The target is pantothenate kinase from Bacillaceae.

Target sequence: MLEENHKRSSDYILVSIGTGSSIFHVTAADSERIAGSGIGGGTLMGLGSLIAGNKDFAALTQLASKGNHEHSDLLVKDIYAPNEPPVPGSLTAANFGKAHVNSSATVEDHLAALMQLIGETILSLAWQAAVSKQIRQIIFVGSTLTGNTPLKNVLGSFQETLLYEPLFPQKGAYAGAIGAMLL

Starting minibinder sequence: DLEAIFEAIGLSEEELSRFRDLSYSIVEDDDGNLFVSFSGYNKKGERILEVVEVEGLSKSEVEELLSRL

Modelled complex:
């Protein structure tokens, strides 16, 4: 006998990551845009091309997947060293905050940090919207996510701390998200 | 014509038939991209959700197509 879950809200937060980002409260039969920012795929392509000298979306995402954002981002533990910080030391204290001083950081590391910046900014806005509506489910869509594992990983990486449920429907499989959305 | 609707939204009749109490909403983002959210329940009574991107149609065309469901 399978356990039924009728306790979950039918509402969710939808985040569209296009040129910028748009955040919607979606009900069973209606939707309302409640937030947004200029951070999105335009940011990735603009800053990504400046960092890497490469204007190809797939190439930028592949390079980012090989990098470590901690070589470019200033972390909380970097500020508190040699002391133990009062919050998790791996948290980002300043995006790109070591980029100007860490001469060993690679282009891949900086592109990973760009994904970190984009993902943290969008998630922070989406999570605040979700909390304000008492919703846990956040669905991320838009062409910026196509084949973009680094960005998806950032958007989902705070799940245990912030207690939201991220879902990533895939463009190439219109119904591919049904299995992931069935609980 | 249901076949045309299924092709336009990228979901099969079989996939949509899994939804009990099917409802939908249309989301247009700042770039004009259209997404359709389908909501309902499966046979176990669990809430299910599907979101698809619809290309090549206006919002009014999508509304017209979906009105035939």
């Amino acid at each position: 006998m399978l356990e039924e879950n009728h306790k979950r809200s039918s509402d969710y937060i939808l985040v569209s990551i296009g040129t910028g980002s748009s955040i919607f409260h979606v009900t069973a039969a209606d939707s309302e845009r409640i937030a947004g920012s200029g951070i999105g795929g335009g940011t990735l392509m603009g800053l990504g091309s400046l960092i890497a000298g490469n204007k190809d979306f797939a190439a930028l995402t592949q390079l980012a997947s090989k990098g470590n954002h901690e070589h470019s981002d200033l972390l909380v533990k970097d500020i508190y060293a040699p002391n133990e910080p009062p919050v998790p030391g791996s948290l980002t204290a300043a995006n790109f905050g070591k980029a100007h001083v860490n001469s060993s950081a690679t282009v891949e590391d900086h592109l990973a940090a760009l994904m970190q910046l984009i993902g943290e900014t969008i998630l922070s806005l989406a999570w605040q919207a979700a909390v304000s509506k008492q919703i846990r489910q956040i669905i991320f869509v838009g062409s910026t996510l196509t084949g973009n594992t680094p960005l998806k990983n950032v958007l989902g990486s705070f799940q245990e701390t912030l207690l939201y449920e991220p879902l990533f429907p895939q463009k190439g499989a219109y119904a591919g998200a049904i299995g992931a959305m069935l609980l | 014509d249901l076949e045309a609707i299924f092709e336009a939204i990228g979901l099969s009749e079989e996939e949509l038939s899994r939804f009990r109490d099917l409802s939908y909403s249309i989301v247009e983002d700042d770039d004009g991209n259209l997404f359709v959210s389908f909501s309902g329940y499966n046979k176990k009574g669990e809430r299910i959700l599907e979101v698809v991107e619809v290309e090549g149609l206006s919002k009014s065309e999508v509304e017209e197509l979906l009105s035939r469901l």

All structures and changes in binding described here are computed predictions, unconfirmed by measurement.

The first trial changes the binder's glycine 10 to phenylalanine, serine 25 to glycine, aspartate 31 to asparagine and phenylalanine 35 to glutamate. In the parent sequence, Gly10 and Ser25 only graze the target, Asp31 hydrogen-bonds to target Thr19, and Phe35 rests on target Val141. Predicted binding trails far behind the parent's. No reliable bound structure emerges, though a charge beside the nonpolar valine is one plausible cost.

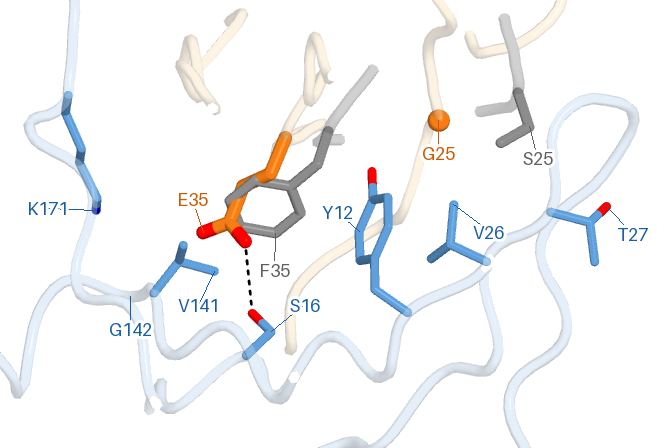
Phenylalanine 35 to glutamate and serine 25 to glycine near target Val141 and Val26, with old side chains gray, new ones orange and target residues blue. The close-ups each come from a single predicted structure, whose polar contacts are dashed; some don't hold up in repeat predictions, and the text doesn't count them.

The second trial changes valine 27 to phenylalanine, aspartate 30 to glutamate and leucine 49 to isoleucine. The old residues contact target Leu14 and Phe24, Ser22 and Arg33, and Tyr12 and Ile139, respectively. Predicted binding suffers. Phe27 and Ile49 keep those partners, but the binder shifts and Glu30 reaches toward target Gly20 and Ser21, forfeiting a salt bridge to Arg33 that may matter.

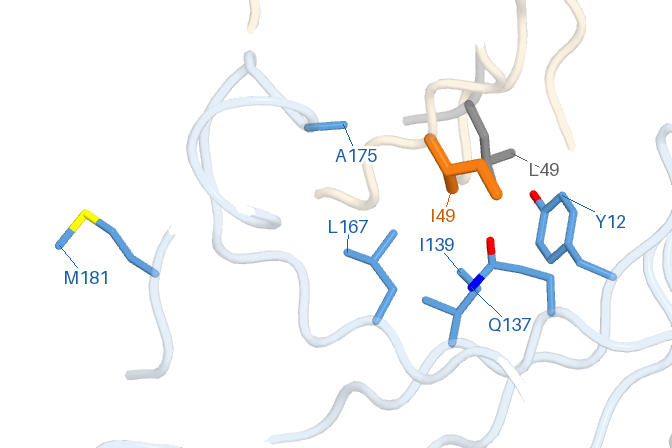
Leucine 49 to isoleucine, with target Tyr12, Gln137 and Ile139.

The third trial changes glutamate 15 to methionine, aspartate 31 to tyrosine and leucine 49 to arginine. Glu15 has no lasting contact, Asp31 bonds to target Thr19, and Leu49 lies against target Tyr12 and Ile139. These edits severely impair predicted binding. No dependable pose results; a bulky ring may suit the small polar site as poorly as a charge suits the hydrophobic one.

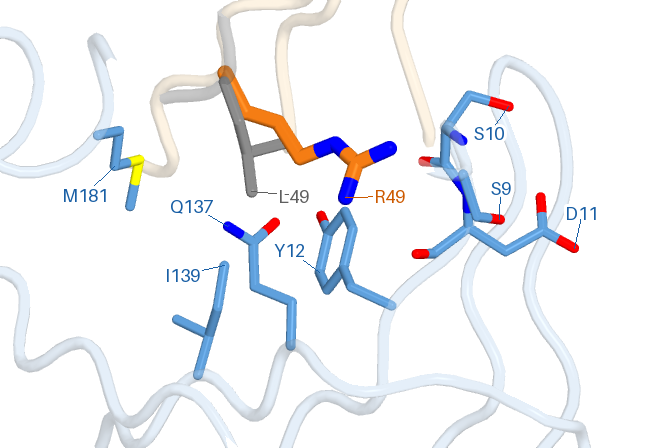
Leucine 49 to arginine, overlaid on the parent's pose, with target Tyr12 and Ile139.

The fourth trial changes leucine 11 to tyrosine, phenylalanine 35 to tyrosine, glutamate 46 to alanine and arginine 47 to lysine. Only Phe35 and Arg47 engage the target, at Val141 and Ser10. The binder is predicted to bind less tightly. Tyr35 retains its partner, whereas Lys47 merely brushes target Ser9, suggesting that lysine cannot replace arginine's broad guanidinium group.

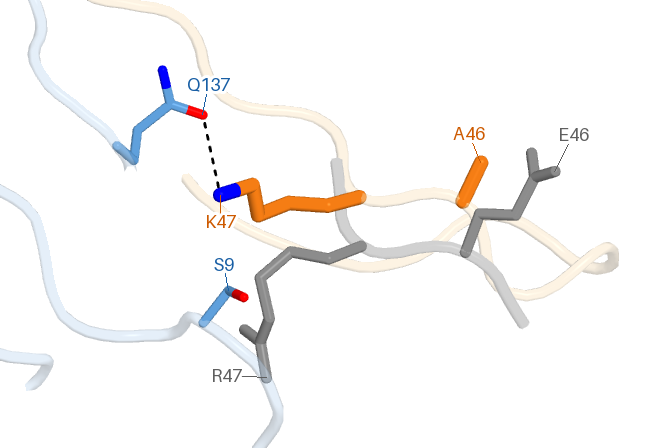
Arginine 47 to lysine and glutamate 46 to alanine, with the parent overlaid on the new pose, near target Ser9 and Gln137.

The fifth trial changes serine 25 to tryptophan and aspartate 31 to glutamate. Ser25 skims target residues 26 to 30, and Asp31 bonds to target Thr19. Predicted binding strength shrinks sharply. With no credible pose, the cause is uncertain: tryptophan may crowd the target, or glutamate may overshoot the threonine.

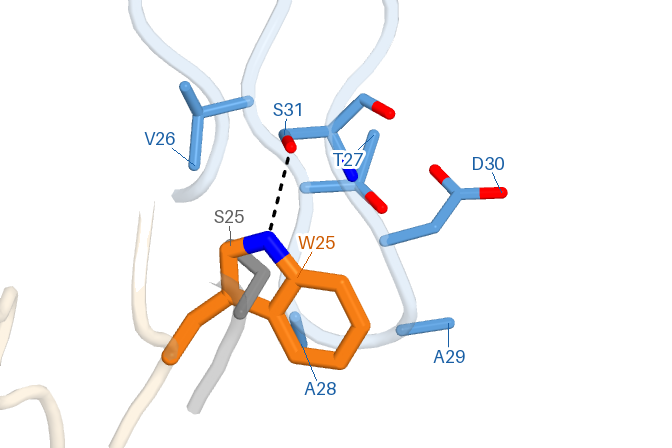
Serine 25 to tryptophan, with target Val26 through Ser31.

The sixth trial changes asparagine 42 to phenylalanine, glutamate 46 to lysine and glutamate 55 to glutamine. None of the old residues steadily touches the target. In the model, the binder likely binds far more loosely. Phe42 meets target Met181 and Gln55 grazes target Lys171, contacts that do not explain the loss.

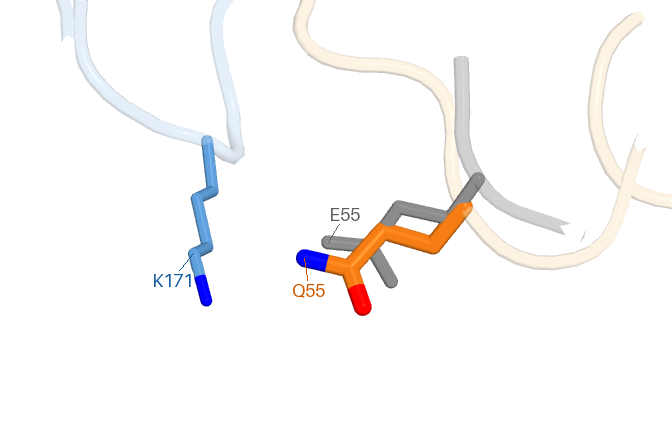
Glutamate 55 to glutamine, with target Lys171.

The seventh trial changes valine 27 to histidine and glutamate 50 to aspartate. Val27 nestles against target Leu14 and Phe24, while Glu50 has no steady partner. Predicted binding falls well short of the parent's. His27 hydrogen-bonds to target Ser31 but leaves Phe24, and Asp50 makes only glancing contacts. The polar ring is probably a poor match for this hydrophobic patch.

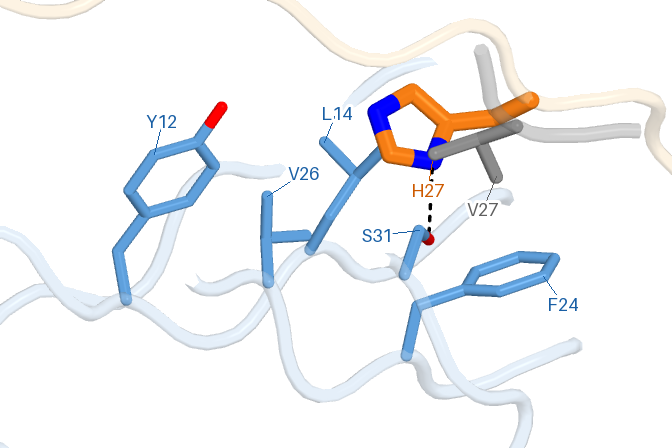
Valine 27 to histidine, with target Leu14, Phe24 and Ser31.

The eighth trial changes leucine 11 to phenylalanine, aspartate 29 to glutamate, phenylalanine 35 to methionine and glutamate 46 to arginine. Asp29 bonds to target Ser16 and Phe35 covers target Val141; the others lack steady contacts. Computed binding suffers. Phe11 reaches target Lys171 and Glu29 keeps its bond, but Met35 scarcely meets Val141. The shifted binder also loses hydrogen bonds to target Ser22 and Thr19, perhaps because the longer glutamate displaces the adjoining loop.

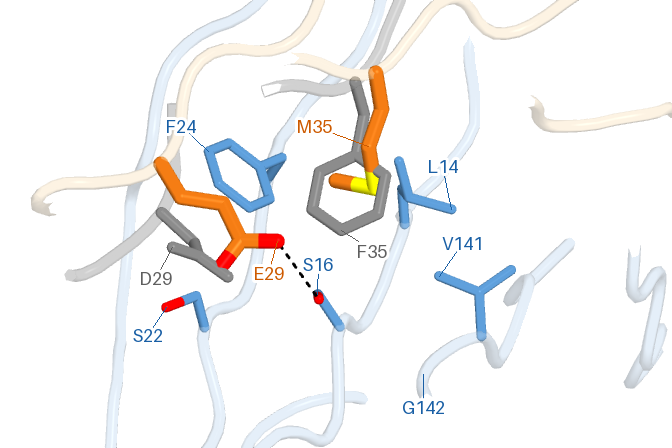
Aspartate 29 to glutamate and phenylalanine 35 to methionine, with target Ser16, Phe24 and Val141.

The ninth trial changes glutamate 15 to glutamine, serine 23 to glutamate, lysine 44 to histidine and leucine 49 to methionine. Of the old residues, Ser23 touches target Ala28, and Leu49 target Tyr12 and Ile139. The edits have little effect on predicted binding, and the parent sequence stays. Gln15 gains target Tyr174, Glu23 adds target Ala29, and Met49 trades Ile139 for target Met181. Gains and losses may cancel.

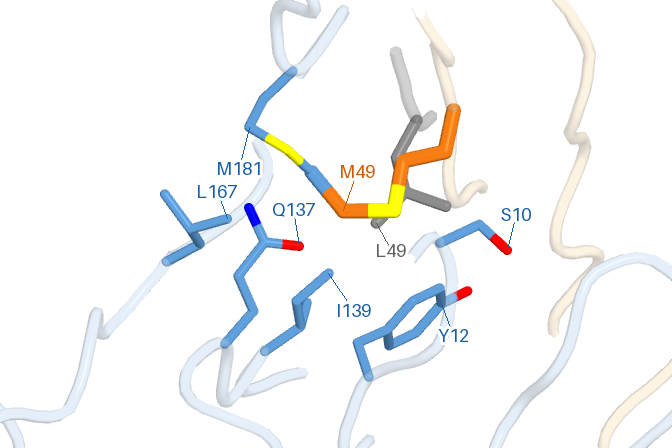
Leucine 49 to methionine, with target Tyr12, Ile139 and Met181.

The tenth trial changes serine 25 to alanine and glutamate 50 to methionine. Ser25 has only faint contacts and Glu50 no steady ones. The binder is predicted to bind more tightly, and both edits enter the parent sequence. Ala25 settles against target Ala29 and Asp30, and Met50 against target Tyr174. Either could help by offering nonpolar surface where a polar group contributed little.

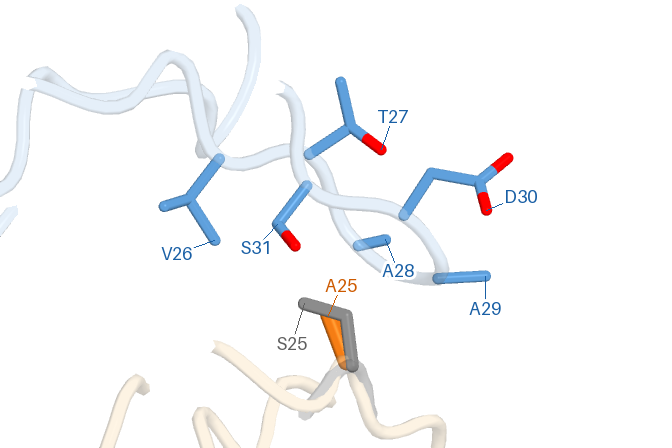
Serine 25 to alanine, with target Ala29 and Asp30.

The eleventh trial changes valine 27 to leucine and aspartate 30 to threonine. Val27 contacts target Leu14 and Phe24, and Asp30 pairs with target Ser22 and Arg33. Predicted binding strength drops steeply. Leu27 keeps its partners, but neutral Thr30 loses both the hydrogen bond and the salt bridge, making it the likelier cause.

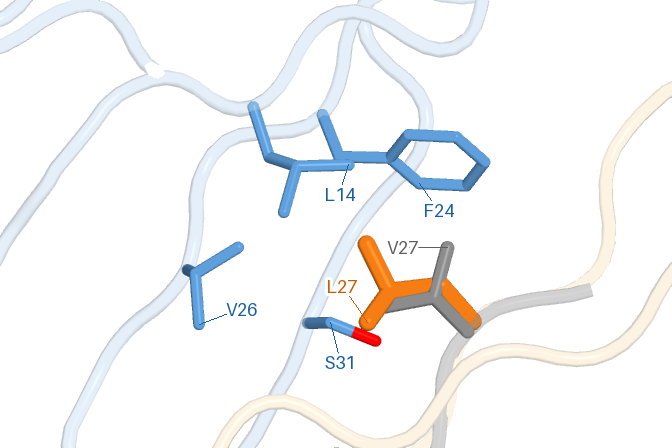
Valine 27 to leucine, with target Leu14, Phe24 and Ser31.

The twelfth trial changes aspartate 1 to serine, lysine 44 to asparagine, isoleucine 48 to methionine and valine 51 to isoleucine. Asp1 and Lys44 lack steady contacts, Ile48 touches target Ala175, and Val51 now hardly reaches target Tyr12 and Ile139. The modelled binder likely binds tighter, and all these edits are carried forward. Ile51 sits firmly against both residues, its extra carbon plausibly closing a gap, although no variant isolates it. Met48 leaves Ala175, and the binder's Asp30 loses its bond to target Ser22.

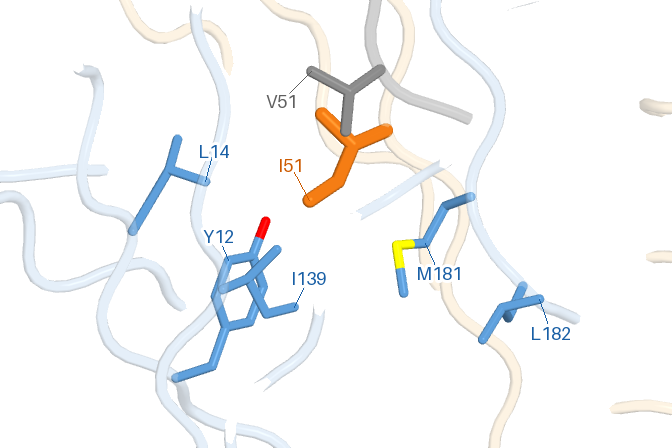
Valine 51 to isoleucine, with target Tyr12 and Ile139.

The thirteenth trial changes phenylalanine 19 to tyrosine, glutamate 46 to valine and arginine 47 to tyrosine. Only Arg47 has a steady partner, target Ser10. Predicted binding trails that of the parent. The pose shifts, but Tyr47 still touches Ser10, so the contacts offer no clear explanation.

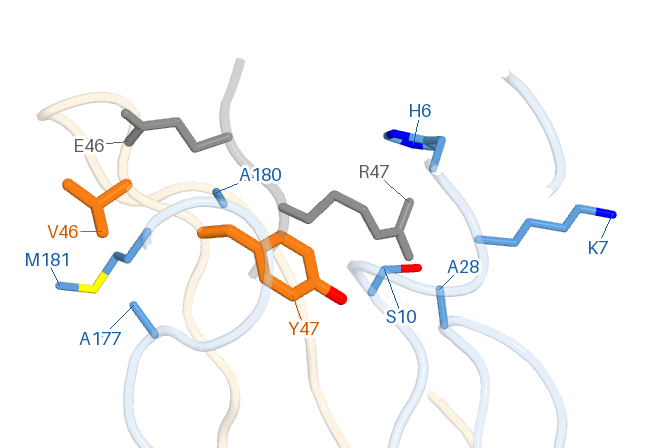
Arginine 47 to tyrosine and glutamate 46 to valine, near target Lys7 and Ser10.

The fourteenth trial changes phenylalanine 6 to leucine, leucine 11 to valine and serine 39 to threonine. Ser39 grazes target Ala28, and the others make no lasting contact. Predicted binding improves, and this variant becomes the parent sequence. Thr39 leans on target Ser10. The binder's Phe19 and Met48 now meet target Ala173 and Ala175, and its Arg47 forms a backbone hydrogen bond with target Gly176. The benefit may come from reseating the whole binder.

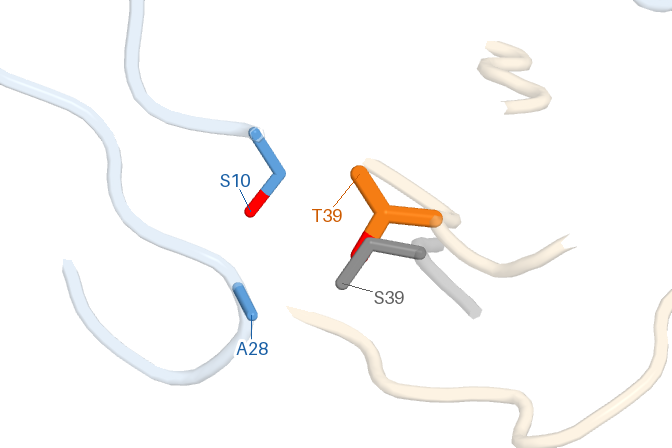
Serine 39 to threonine, with target Ser10 and Ala28.

The fifteenth trial changes leucine 49 to isoleucine and isoleucine 51 to tryptophan. Leu49 contacts target Tyr12 and Ile178 and bonds through its backbone to target Tyr174, while Ile51 lies on target Tyr12 and Ile139. The edits greatly impair predicted binding. Ile49 loses Ile178 and the backbone bond, and Trp51 moves to target Leu14, Val141 and Pro169. Shape seems to matter here as well as hydrophobicity.

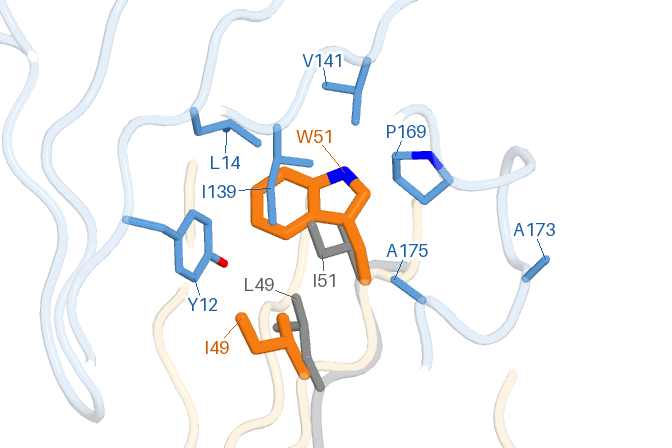
Isoleucine 51 to tryptophan and leucine 49 to isoleucine, with target Tyr12, Leu14, Ile139 and Val141.

The sixteenth trial changes valine 27 to threonine, serine 37 to threonine, arginine 47 to lysine and leucine 49 to lysine. Val27 touches target Leu14 and Phe24, Ser37 bonds to target Tyr12, Arg47 to target Ser9 and Gly176, and Leu49 contacts target Tyr12, Tyr174 and Ile178. The binder is predicted to bind much less tightly. Both threonines preserve the old contacts, but Lys47 loses its hydrogen bonds, and Lys49 bonds to target Gln137 while abandoning Tyr174 and Ile178. Loosening of this binder strand probably contributes.

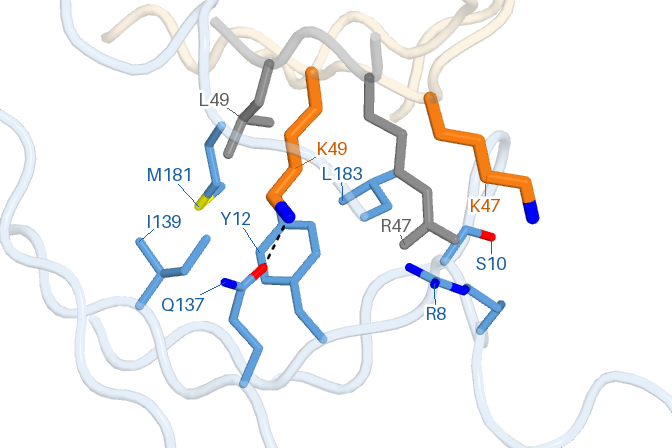
Arginine 47 to lysine and leucine 49 to lysine, with target Ser10, Tyr12 and Gln137.

The best design comes from the fourteenth trial, combines its edits with those of the tenth and twelfth, and is predicted to bind far better than the start.

Final sequence: SLEAILEAIGVSEEELSRFRDLSYAIVEDDDGNLFVSFTGYNKNGERMLMIVEVEGLSKSEVEELLSRL

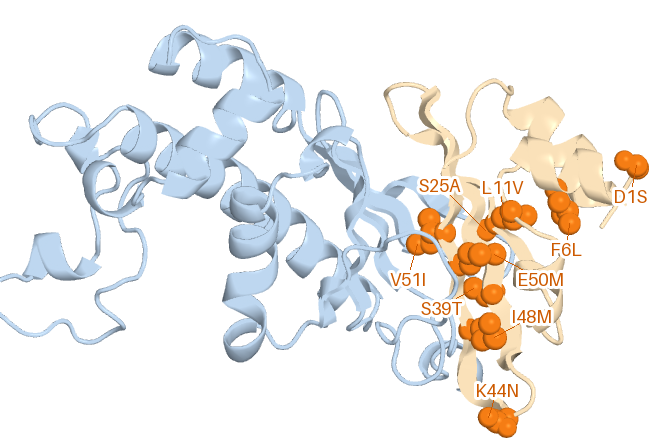
The final complex, with the target pale blue, the binder pale orange and side chains that differ from the start as orange spheres.

Although every trial combines edits, the predictions favor a consistent arrangement: binder strands that hydrogen-bond through their backbones to target Ala28, Ser31, Tyr174 and Gly176, with well-fitted nonpolar side chains covering the target's sheet. These are Val27 against target Leu14 and Phe24, Phe35 against target Val141, and Leu49 and Ile51 around target Tyr12, with methionine apparently tolerated at 49. The binder's small Ala25, nonpolar Met50 and Thr39 accompany predicted gains.

For polar contacts, the predictions favor short aspartates at binder positions 29, 30 and 31, facing target Ser16, Arg33 and Thr19, along with Ser37 for target Tyr12 and Arg47 for target Ser9. They argue against charge at binder positions 35 and 49, polar groups or extra bulk at 27, tryptophan at 25 or 51, and replacing those aspartates or Arg47, even with close chemical relatives.